The starting design was a 77-residue minibinder of four helices, set against a DALR anticodon binding domain-containing protein from Actinomadura. Nothing described here was made or tested in a lab: every structure and every effect on binding is a prediction.

Target sequence: MLVITVDPARVVTGVINEGTAFGRADVPHMDWDDRPRTWRNPGFVVRYAYARAAWTERWAGEMGVPAGEPHIEAEAERCFAERLADLPGRAAQAEREQDPRPFAFCLERLAAAYHDVHEHCPALPKGDEKPGAAHASRVTLARAARVALGNGLTMVGETPRERI

Starting binder: MKSVEEELREAVEFLKEVEKILKEEEFESPDLEESLEEIRYYLNKKNLKKLKKVIYKFKKKIEDFPSILKEKLKEIN

Backbone model:
């Protein structure tokens, strides 16, 4: 029996190439609470992940760190790519069942995975570091996160915001 | 000219006020908490030179932090 695995780098570039079309389905709106603005609030965790990805792209541009070819090296990065790959099927399920919760849960897991990438695989050079291929790859991951989380937030009835 | 003791006391008050605002607004930010942990670390070490540097860095971070709480946090001067 063959085990078929998804190429993580191709998943990432696929999200970016599809843009606003990625993961699209007619998902019912979710009613996540606005408050509190804490990690116990799953809506806040998702909103924060979108904002964080968007900040990373903007700050990378200001620092002269370009987006580059994704190189998926760390376990956190592979987990993130897997959560990206999960979204289209969960969106289709939510549409089919007229229940946003399977998709919303998938967004929560994606957000948590992106938070792990941000913490363990930073895209922005620290201290005296010079920008390199790893940083450029991680800017591309931030872009994929912004696209996927933005689409997800929009589909569940929210406006993605950089200012939280 | 401020003494070392006065500067440490001012840092304690600064930290308390930031924590108060975040608690009152029920706002959890890993990015701000990272900076606060750094401040707590050098405050506990009583390393005034490093403490002033990290507080300065935190204040600059607040200027760039895209948050609805930005204005409240900037008022702590």
């Amino acid at each position: 029996m063959l085990v078929i695995t998804v190429d993580p780098a191709r998943v990432v570039t696929g999200v970016i190439n599809e843009g606003t079309a990625f993961g699209r389905a007619d998902v019912p709106h979710m009613d996540w609470d606005d408050r509190p603005r804490t990690w116990r609030n799953p809506g806040f965790v998702v909103r924060y992940a979108y904002a964080r990805a968007a900040w990373t792209e903007r700050w990378a541009g200001e620092m002269g760190v370009p987006a580059g070819e994704p190189h998926i090296e760390a376990e956190a990065e592979r987990c993130f790519a897997e959560r990206l790959a999960d979204l289209p099927g969960r969106a289709a399920q939510a549409e089919r069942e007229q229940d946003p919760r399977p998709f919303a849960f998938c967004l929560e897991r994606l957000a948590a995975a992106y938070h792990d990438v941000h913490e363990h695989c930073p895209a922005l050079p620290k201290g005296d570091e010079k920008p390199g291929a790893a940083h450029a790859s991680r800017v591309t991951l931030a872009r994929a996160a912004r696209v996927a989380l933005g689409n997800g937030l929009t589909m569940v009835g929210e406006t993605p915001r950089e200012r939280i | 000219m401020k003494s070392v003791e006065e500067e440490l006391r001012e840092a304690v008050e600064f930290l308390k006020e930031v924590e108060k605002i975040l608690k009152e607004e029920e706002f959890e930010s890993p990015d701000l908490e990272e900076s606060l942990e750094e401040i707590r670390y050098y405050l506990n070490k009583k390393n005034l030179k490093k403490l002033k540097k990290v507080i300065y860095k935190f204040k600059k971070k607040i200027e760039d932090f895209p948050s609805i709480l930005k204005e409240k946090l900037k008022e702590i001067n």

The binder touched the target in two places. Its first loop ran along a target loop, with Glu26 and Glu28 making backbone hydrogen bonds to target Arg37 and Phe27 nestled against target Arg37, Phe44 and Ile164. Just beyond, binder Ser29, Pro30 and Asp31 gathered around target Tyr48. In the second patch, binder Phe65 and Pro66 leaned on target Trp55, while Ile68 met target Arg37, Arg163 and Ile164. This design was the first baseline.

## Mutant 1: p.Asp31Tyr

The p.Asp31Tyr swap probably left the binder holding the target less tightly. Asp31, in helix 2, had formed a hydrogen bond with target Tyr48 and a salt bridge with target Arg52. Tyrosine is bulkier and uncharged, so it cannot supply that salt bridge. This is a plausible cause, though the mutant could not be placed reliably on the target.

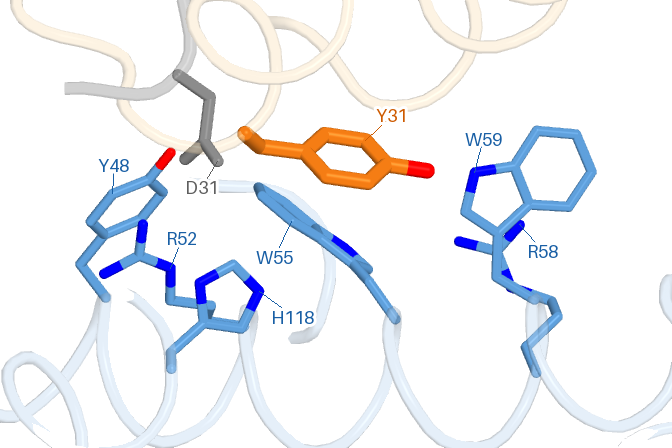
The p.Asp31Tyr site near target Tyr48, Arg52 and His118, with the old side chain gray, the new one orange and target residues blue. These views use one predicted model apiece and draw its polar contacts as dashes; the text goes by what most predictions agree on, which may be fewer bonds.

## Mutant 2: p.Glu28Met

Introducing p.Glu28Met was predicted to lower binding. In the binder's loop, Glu28 had rested against target Thr38 and hydrogen-bonded to the backbone of target Trp39. Methionine has a similar reach but no carboxylate to accept that bond, which may explain the loss. Its own position was too uncertain to read.

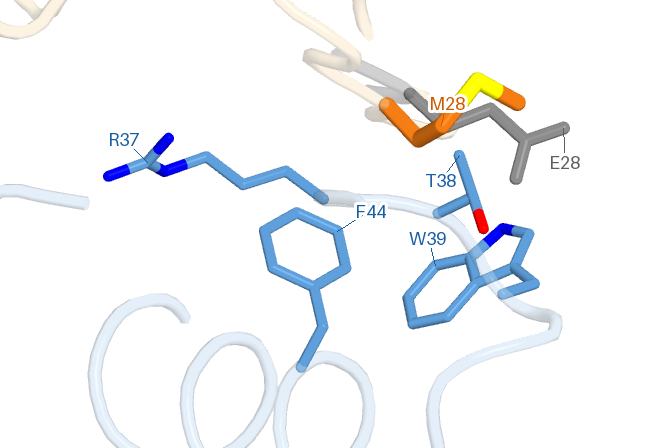
The p.Glu28Met mutant laid onto the earlier pose, beside target Arg37, Thr38 and Trp39.

## Mutant 3: p.Lys61Leu and p.Ile68Val

When p.Lys61Leu and p.Ile68Val were modeled together, the complex was stabilized. Position 61, in helix 3, had no persistent target contact before or after. In helix 4, the shorter Val68 only grazed target Arg37 and Ile164, where isoleucine had sat firmly against both and against Arg163. These contacts do not explain the gain, and neither swap can be credited alone. The pair became the baseline.

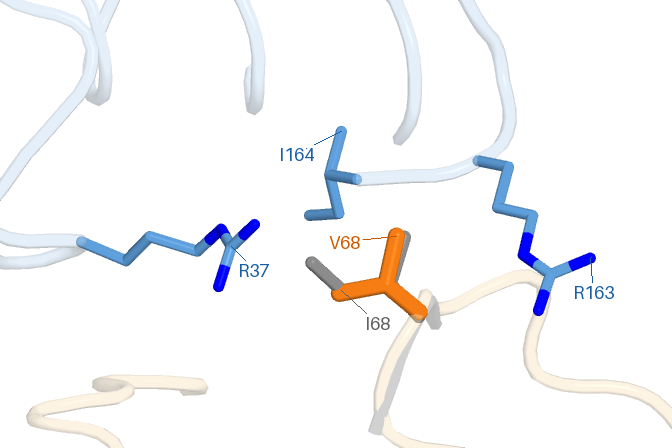
The p.Ile68Val swap beside target Arg37, Arg163 and Ile164.

## Mutant 4: p.Asp64Pro

With p.Asp64Pro, the complex was expected to form far less readily. Asp64, late in helix 3, had only brushed target Arg58 and Trp59, and the mutant found no dependable binding position. Proline removes both the carboxylate and the backbone NH, so it may have distorted the helix just ahead of the binder's Phe65.

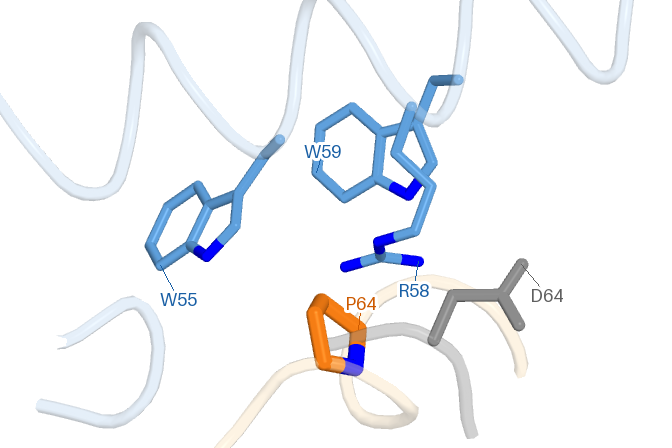
The p.Asp64Pro mutant laid onto the earlier pose, near target Trp55, Arg58 and Trp59.

## Mutant 5: p.Pro30Glu and p.Phe65Leu

The mutant carrying p.Pro30Glu and p.Phe65Leu was a much weaker predicted binder than the baseline. Pro30, at the start of helix 2, had lain against target Trp39 and Tyr48, and Phe65, in helix 3, against target Trp55. Both swaps took a ring away from aromatic neighbors, and either could have done the damage. The mutant's placement was too doubtful to say more.

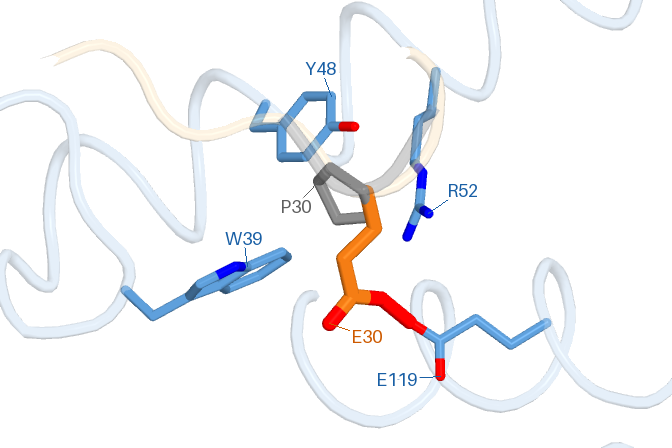
The p.Pro30Glu swap with target Trp39, Tyr48, Arg52 and Glu119.

## Mutant 6: p.Pro66Gly

With p.Pro66Gly in the turn between helices 3 and 4, predicted affinity rose. In the baseline, the proline touched target Trp55, Glu162 and Arg163 and made a backbone hydrogen bond with target Ile164. Glycine kept only that bond, but other binder residues gained: Glu28 settled against target Trp39, Asp31 hydrogen-bonded to target His118, and Lys57 reached target Trp59. A more flexible turn may have let the whole binder seat better. This became the baseline.

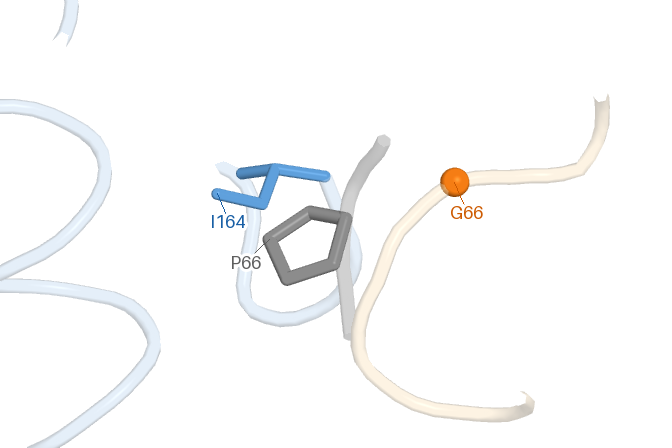
The p.Pro66Gly swap beside target Ile164, with the old binder laid onto the new pose.

## Mutant 7: p.Ile55Asn and p.Ser67Glu

Together, p.Ile55Asn and p.Ser67Glu probably made the binder hold the target more tightly. Binder position 55, in helix 3, made no lasting contact in either form. In helix 4, Glu67 lay against target Arg163 and Ile164, which serine had not steadily reached. A longer, acidic side chain suits an arginine neighbor, although no salt bridge appeared and the swap was never tried alone. Both swaps entered the baseline.

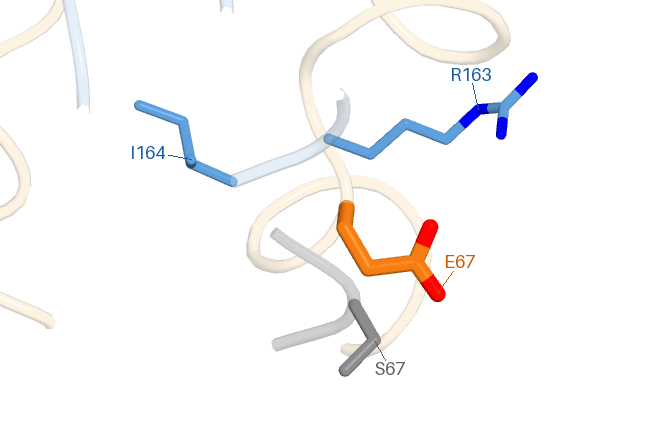
The p.Ser67Glu swap beside target Arg163 and Ile164.

## Mutant 8: p.Lys50Met and p.Asp64Gly

Introducing p.Lys50Met and p.Asp64Gly was predicted to lower binding sharply. Position 50, in helix 3, stayed clear of the target. Asp64 by now hydrogen-bonded to target Arg58 and Trp59, despite sitting near the like-charged target Glu62. Glycine gave those up for a backbone bond to target Ile164, while binder Val68 lost its hold on that residue and binder Lys70 drew close to the similarly charged target Arg163. That looks like a poor trade, though the swaps were not separated.

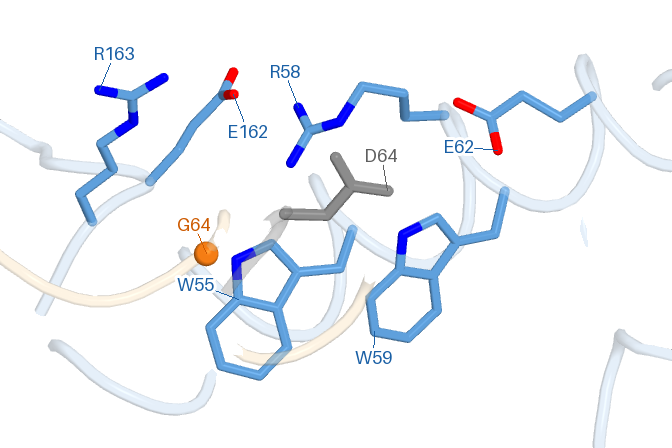
The p.Asp64Gly swap among target Trp55, Arg58, Trp59, Glu62 and Arg163.

## Mutant 9: p.Glu26Asp, p.Glu28Tyr and p.Lys60Thr

When p.Glu26Asp, p.Glu28Tyr and p.Lys60Thr were modeled, the complex was strongly destabilized. Position 26 skimmed the target loop either way. Tyr28 kept the backbone bond to target Arg37 and lay against target Trp39, but lost the hydrogen bond to its backbone. In helix 3, Thr60 hydrogen-bonded to target Trp59 but gave up lysine's salt bridge with target Glu62. New contacts elsewhere, including a salt bridge from binder Lys50 to target Asp128, apparently did not compensate.

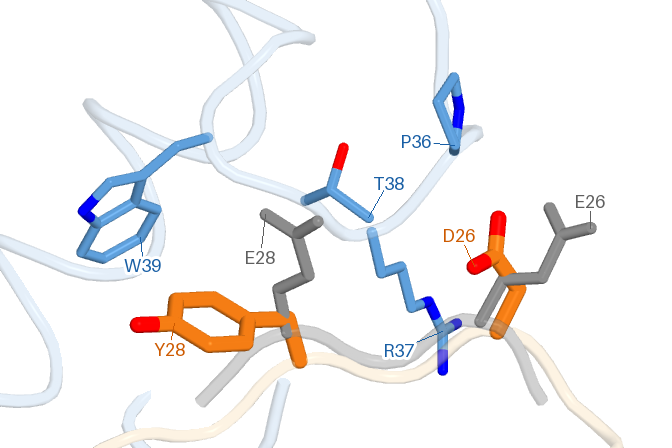
The p.Glu28Tyr and p.Glu26Asp swaps along target Pro36, Arg37, Thr38 and Trp39.

## Mutant 10: p.Lys53Phe and p.Asp64Gly

With p.Lys53Phe and p.Asp64Gly, the complex was expected to form less readily. Position 53, in helix 3, did not engage the target. Gly64 made only glancing contacts in place of aspartate's hydrogen bonds, and binder Phe65 and Val68 both loosened their grip on target Ile164. A second predicted loss with a different partner swap points toward the glycine, perhaps because it also weakens helices.

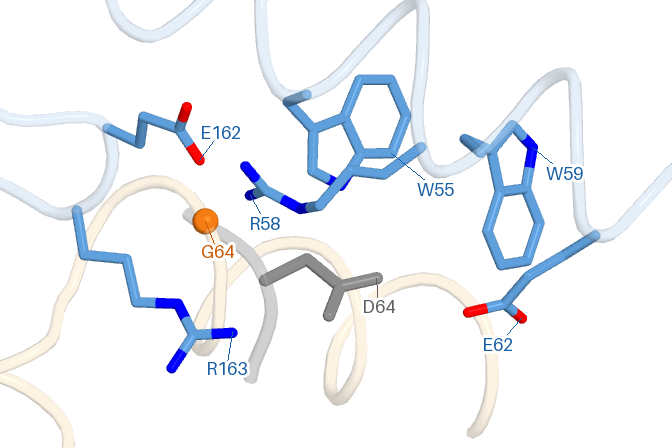
The p.Asp64Gly swap near target Trp55, Arg58, Trp59, Glu162 and Arg163.

## Mutant 11: p.Glu25Trp and p.Glu67Trp

The p.Glu25Trp and p.Glu67Trp mutant was a far weaker predicted binder than the baseline. At the end of helix 1, Trp25 merely brushed target Arg35 and Arg37. Trp67 still touched target Arg163 but no longer Ile164, and binder Val68 slipped off target Arg37. The large rings gained little surface, and removing negative charge beside these arginines may have been costly.

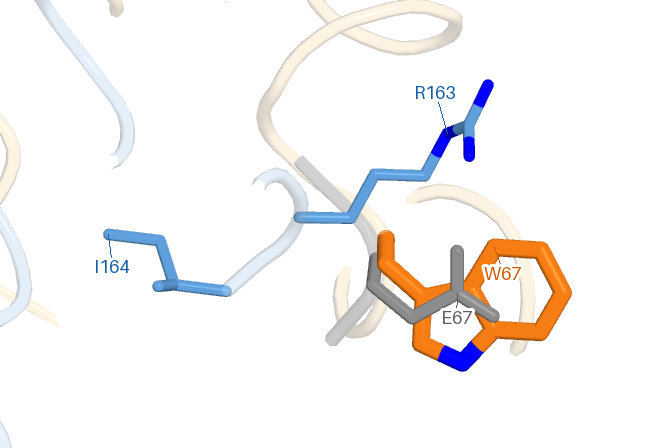
The p.Glu67Trp swap beside target Arg163 and Ile164.

## Mutant 12: p.Phe27Leu, p.Leu43Ile and p.Lys52Glu

With p.Phe27Leu, p.Leu43Ile and p.Lys52Glu, predicted affinity fell steeply. Leu27 kept the loop's contacts with target Arg37 and Phe44 but missed Ile164. Binder positions 43 and 52, in helices 2 and 3, were off the interface. Even so, binder Asp64 shifted from target Arg58 toward Trp55 and Ile164, and binder Phe65 left target Ala51. The distant swaps may have altered how the helices sat, but the blame cannot be assigned.

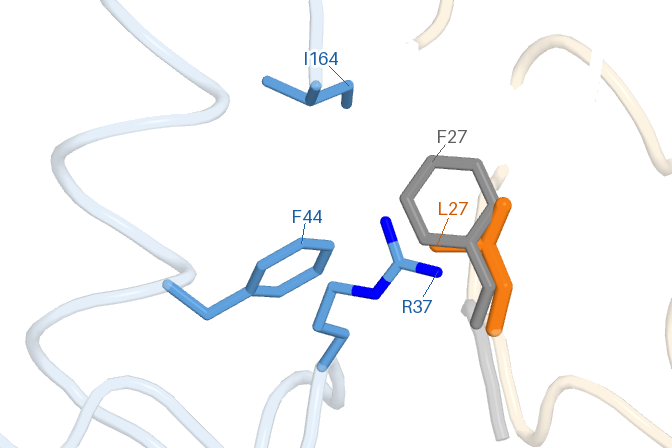
The p.Phe27Leu swap with target Arg37, Phe44 and Ile164.

## Mutant 13: p.Glu25Arg

On its own, p.Glu25Arg probably left the binder holding the target much less tightly. Glu25 had only lightly touched target Arg37. Arg25 made no stable contact, and binder Glu67 lost touch with target Ile164. So small a change in contacts hardly accounts for the drop, and repulsion from the target's arginine-bearing loop is a likelier reason.

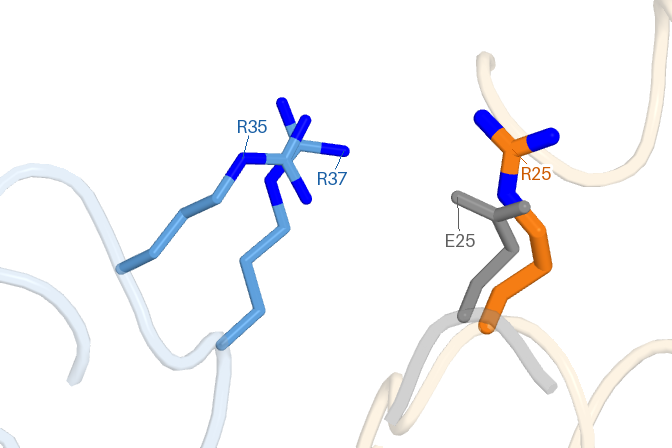
The p.Glu25Arg swap near target Arg35 and Arg37.

## Mutant 14: p.Leu61Val and p.Phe65Leu

Introducing p.Leu61Val and p.Phe65Leu was predicted to cut binding greatly. In this baseline, Leu61 rested on target Trp55, and Phe65 filled a pocket lined by target Tyr48, Ala51, Arg52, Trp55 and Ile164. Val61 only grazed target Trp59. Leu65 kept the backbone bond to Ile164, but its side chain met just Tyr48 and Trp55. Shrinking both residues probably left this hydrophobic patch underfilled.

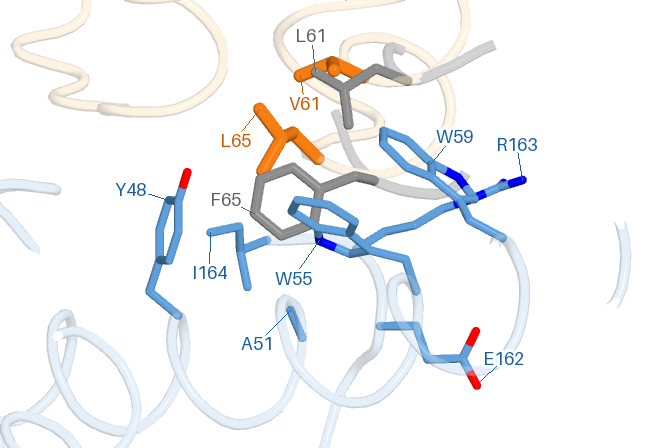
The p.Phe65Leu and p.Leu61Val swaps with target Tyr48, Ala51, Trp55, Trp59 and Ile164.

## Mutant 15: p.Glu28Ile and p.Phe65Val

When p.Glu28Ile and p.Phe65Val were modeled, the complex was greatly destabilized. Ile28 held on to target Arg37 and Thr38 but could not hydrogen-bond to the backbone of Trp39. Val65 touched only target Tyr48 and Trp55 and lost the backbone bond to Ile164. Binder Asp64 gained a salt bridge with target Arg163, which seemingly could not offset the weakening of both patches.

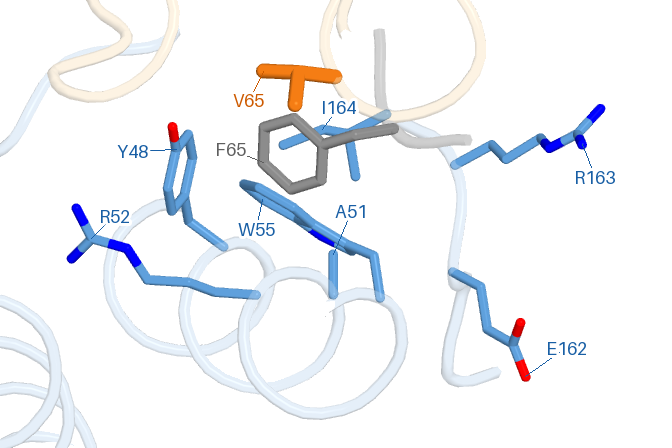
The p.Phe65Val swap among target Tyr48, Ala51, Arg52, Trp55 and Ile164.

## Mutant 16: p.Lys60Ser and p.Val68Leu

With p.Lys60Ser and p.Val68Leu, the complex was expected to form much less readily. Lys60 had lain along target Trp59 and paired with target Glu62. Serine instead hydrogen-bonded to target Arg58 and Trp59, while binder Asp64 lost its bonds to both. Leu68, though larger than valine, left target Ile164 and scarcely reached Arg37. Either the lost charge pair or a poorer fit at position 68 could be responsible.

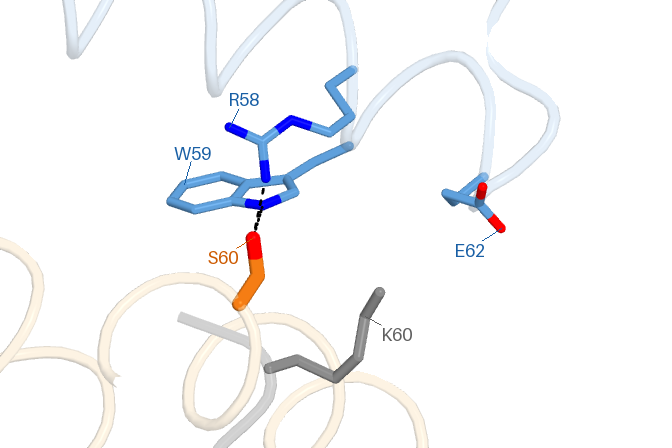
The p.Lys60Ser swap beside target Arg58, Trp59 and Glu62.

## Mutant 17: p.Arg9Glu, p.Phe27Leu and p.Leu69Val

The mutant with p.Arg9Glu, p.Phe27Leu and p.Leu69Val was a stronger predicted binder than the baseline. Positions 9 and 69, in helices 1 and 4, had no regular target contact. This time Leu27 reached target Arg37, Phe44 and Ile164, just as phenylalanine had. Binder Glu25 gained a salt bridge with target Arg37, and binder Asp64 took over from Glu63 in a backbone bond to target Arg163, though binder Glu67 left target Ile164. Since p.Phe27Leu also appeared in mutant 12, its effect seems to depend on its company. All three swaps were carried forward.

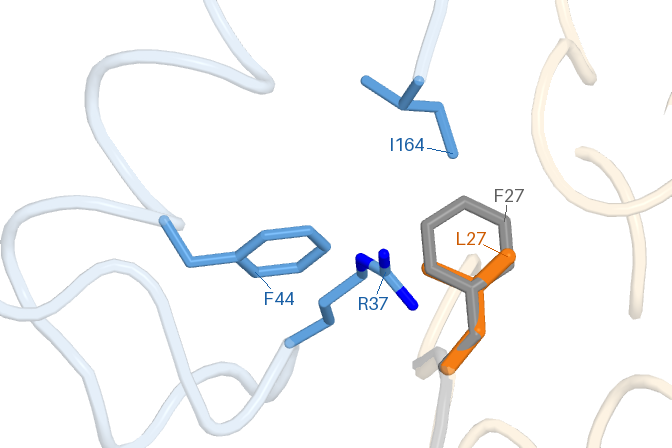
The p.Phe27Leu swap beside target Arg37, Phe44 and Ile164.

## Mutant 18: p.Leu27Met and p.Asp31Tyr

With p.Leu27Met and p.Asp31Tyr, predicted affinity dropped a long way. Leu27 had occupied the niche at target Phe44. Asp31 had hydrogen-bonded to target Tyr48 and His118, touched Trp55 and paired with Arg52. No trustworthy arrangement emerged for the mutant. Because p.Asp31Tyr had already hurt on its own, it is the likelier cause, and methionine's part is unknown.

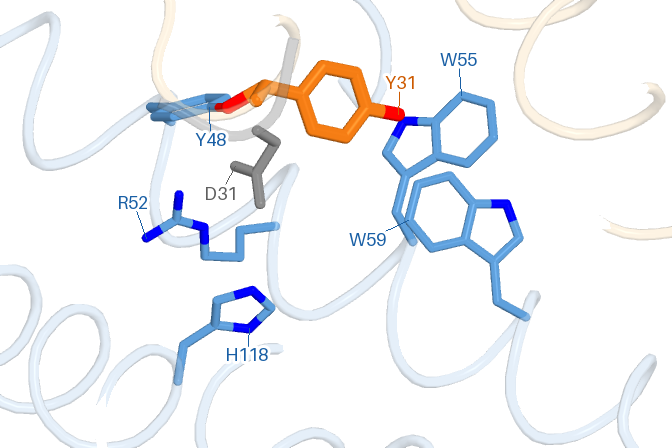
The p.Asp31Tyr swap with target Tyr48, Arg52, Trp55 and His118.

## What this target wants

The best design was mutant 17, with a confidently modeled interface and far better predicted binding than the start. It carried p.Arg9Glu, p.Phe27Leu, p.Ile55Asn, p.Lys61Leu, p.Pro66Gly, p.Ser67Glu, p.Ile68Val and p.Leu69Val.

Its sequence: MKSVEEELEEAVEFLKEVEKILKEEELESPDLEESLEEIRYYLNKKNLKKLKKVNYKFKKLIEDFGEVVKEKLKEIN

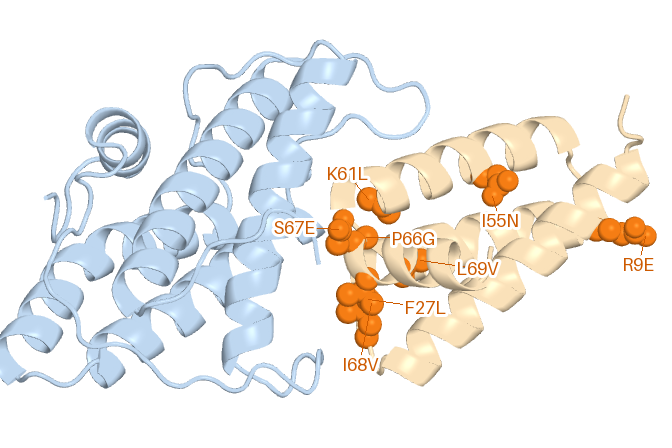
The whole final complex, with the target pale blue, the binder pale orange and side chains that differ from the start as orange spheres.

In the first patch, the predictions favor well-placed acids on the binder: Glu25 facing target Arg37, Glu28 reaching the backbone of target Trp39, and Asp31 among target Tyr48, Arg52 and His118. Position 27 suits a hydrophobic side chain, leucine or phenylalanine, against target Phe44. The binder's Ser29 and Pro30 complete the fit around target Tyr48.

In the second patch, they favor the full aromatic ring of binder Phe65 between target Tyr48 and Trp55, followed by a flexible Gly66. Evidence from combined swaps also supports Leu61 against target Trp55 and Trp59, Lys60 paired with target Glu62, Asp64 bonding to target Arg58 and Trp59, Glu67 beside target Arg163, and a compact Val68 at target Ile164.

The predictions argue against a positive charge at binder position 25, hydrophobic or aromatic replacements for the interface acids, proline or glycine at 64, and smaller side chains at 60 or 65. A swap that adds a new contact while disturbing these ones is unlikely to be favored.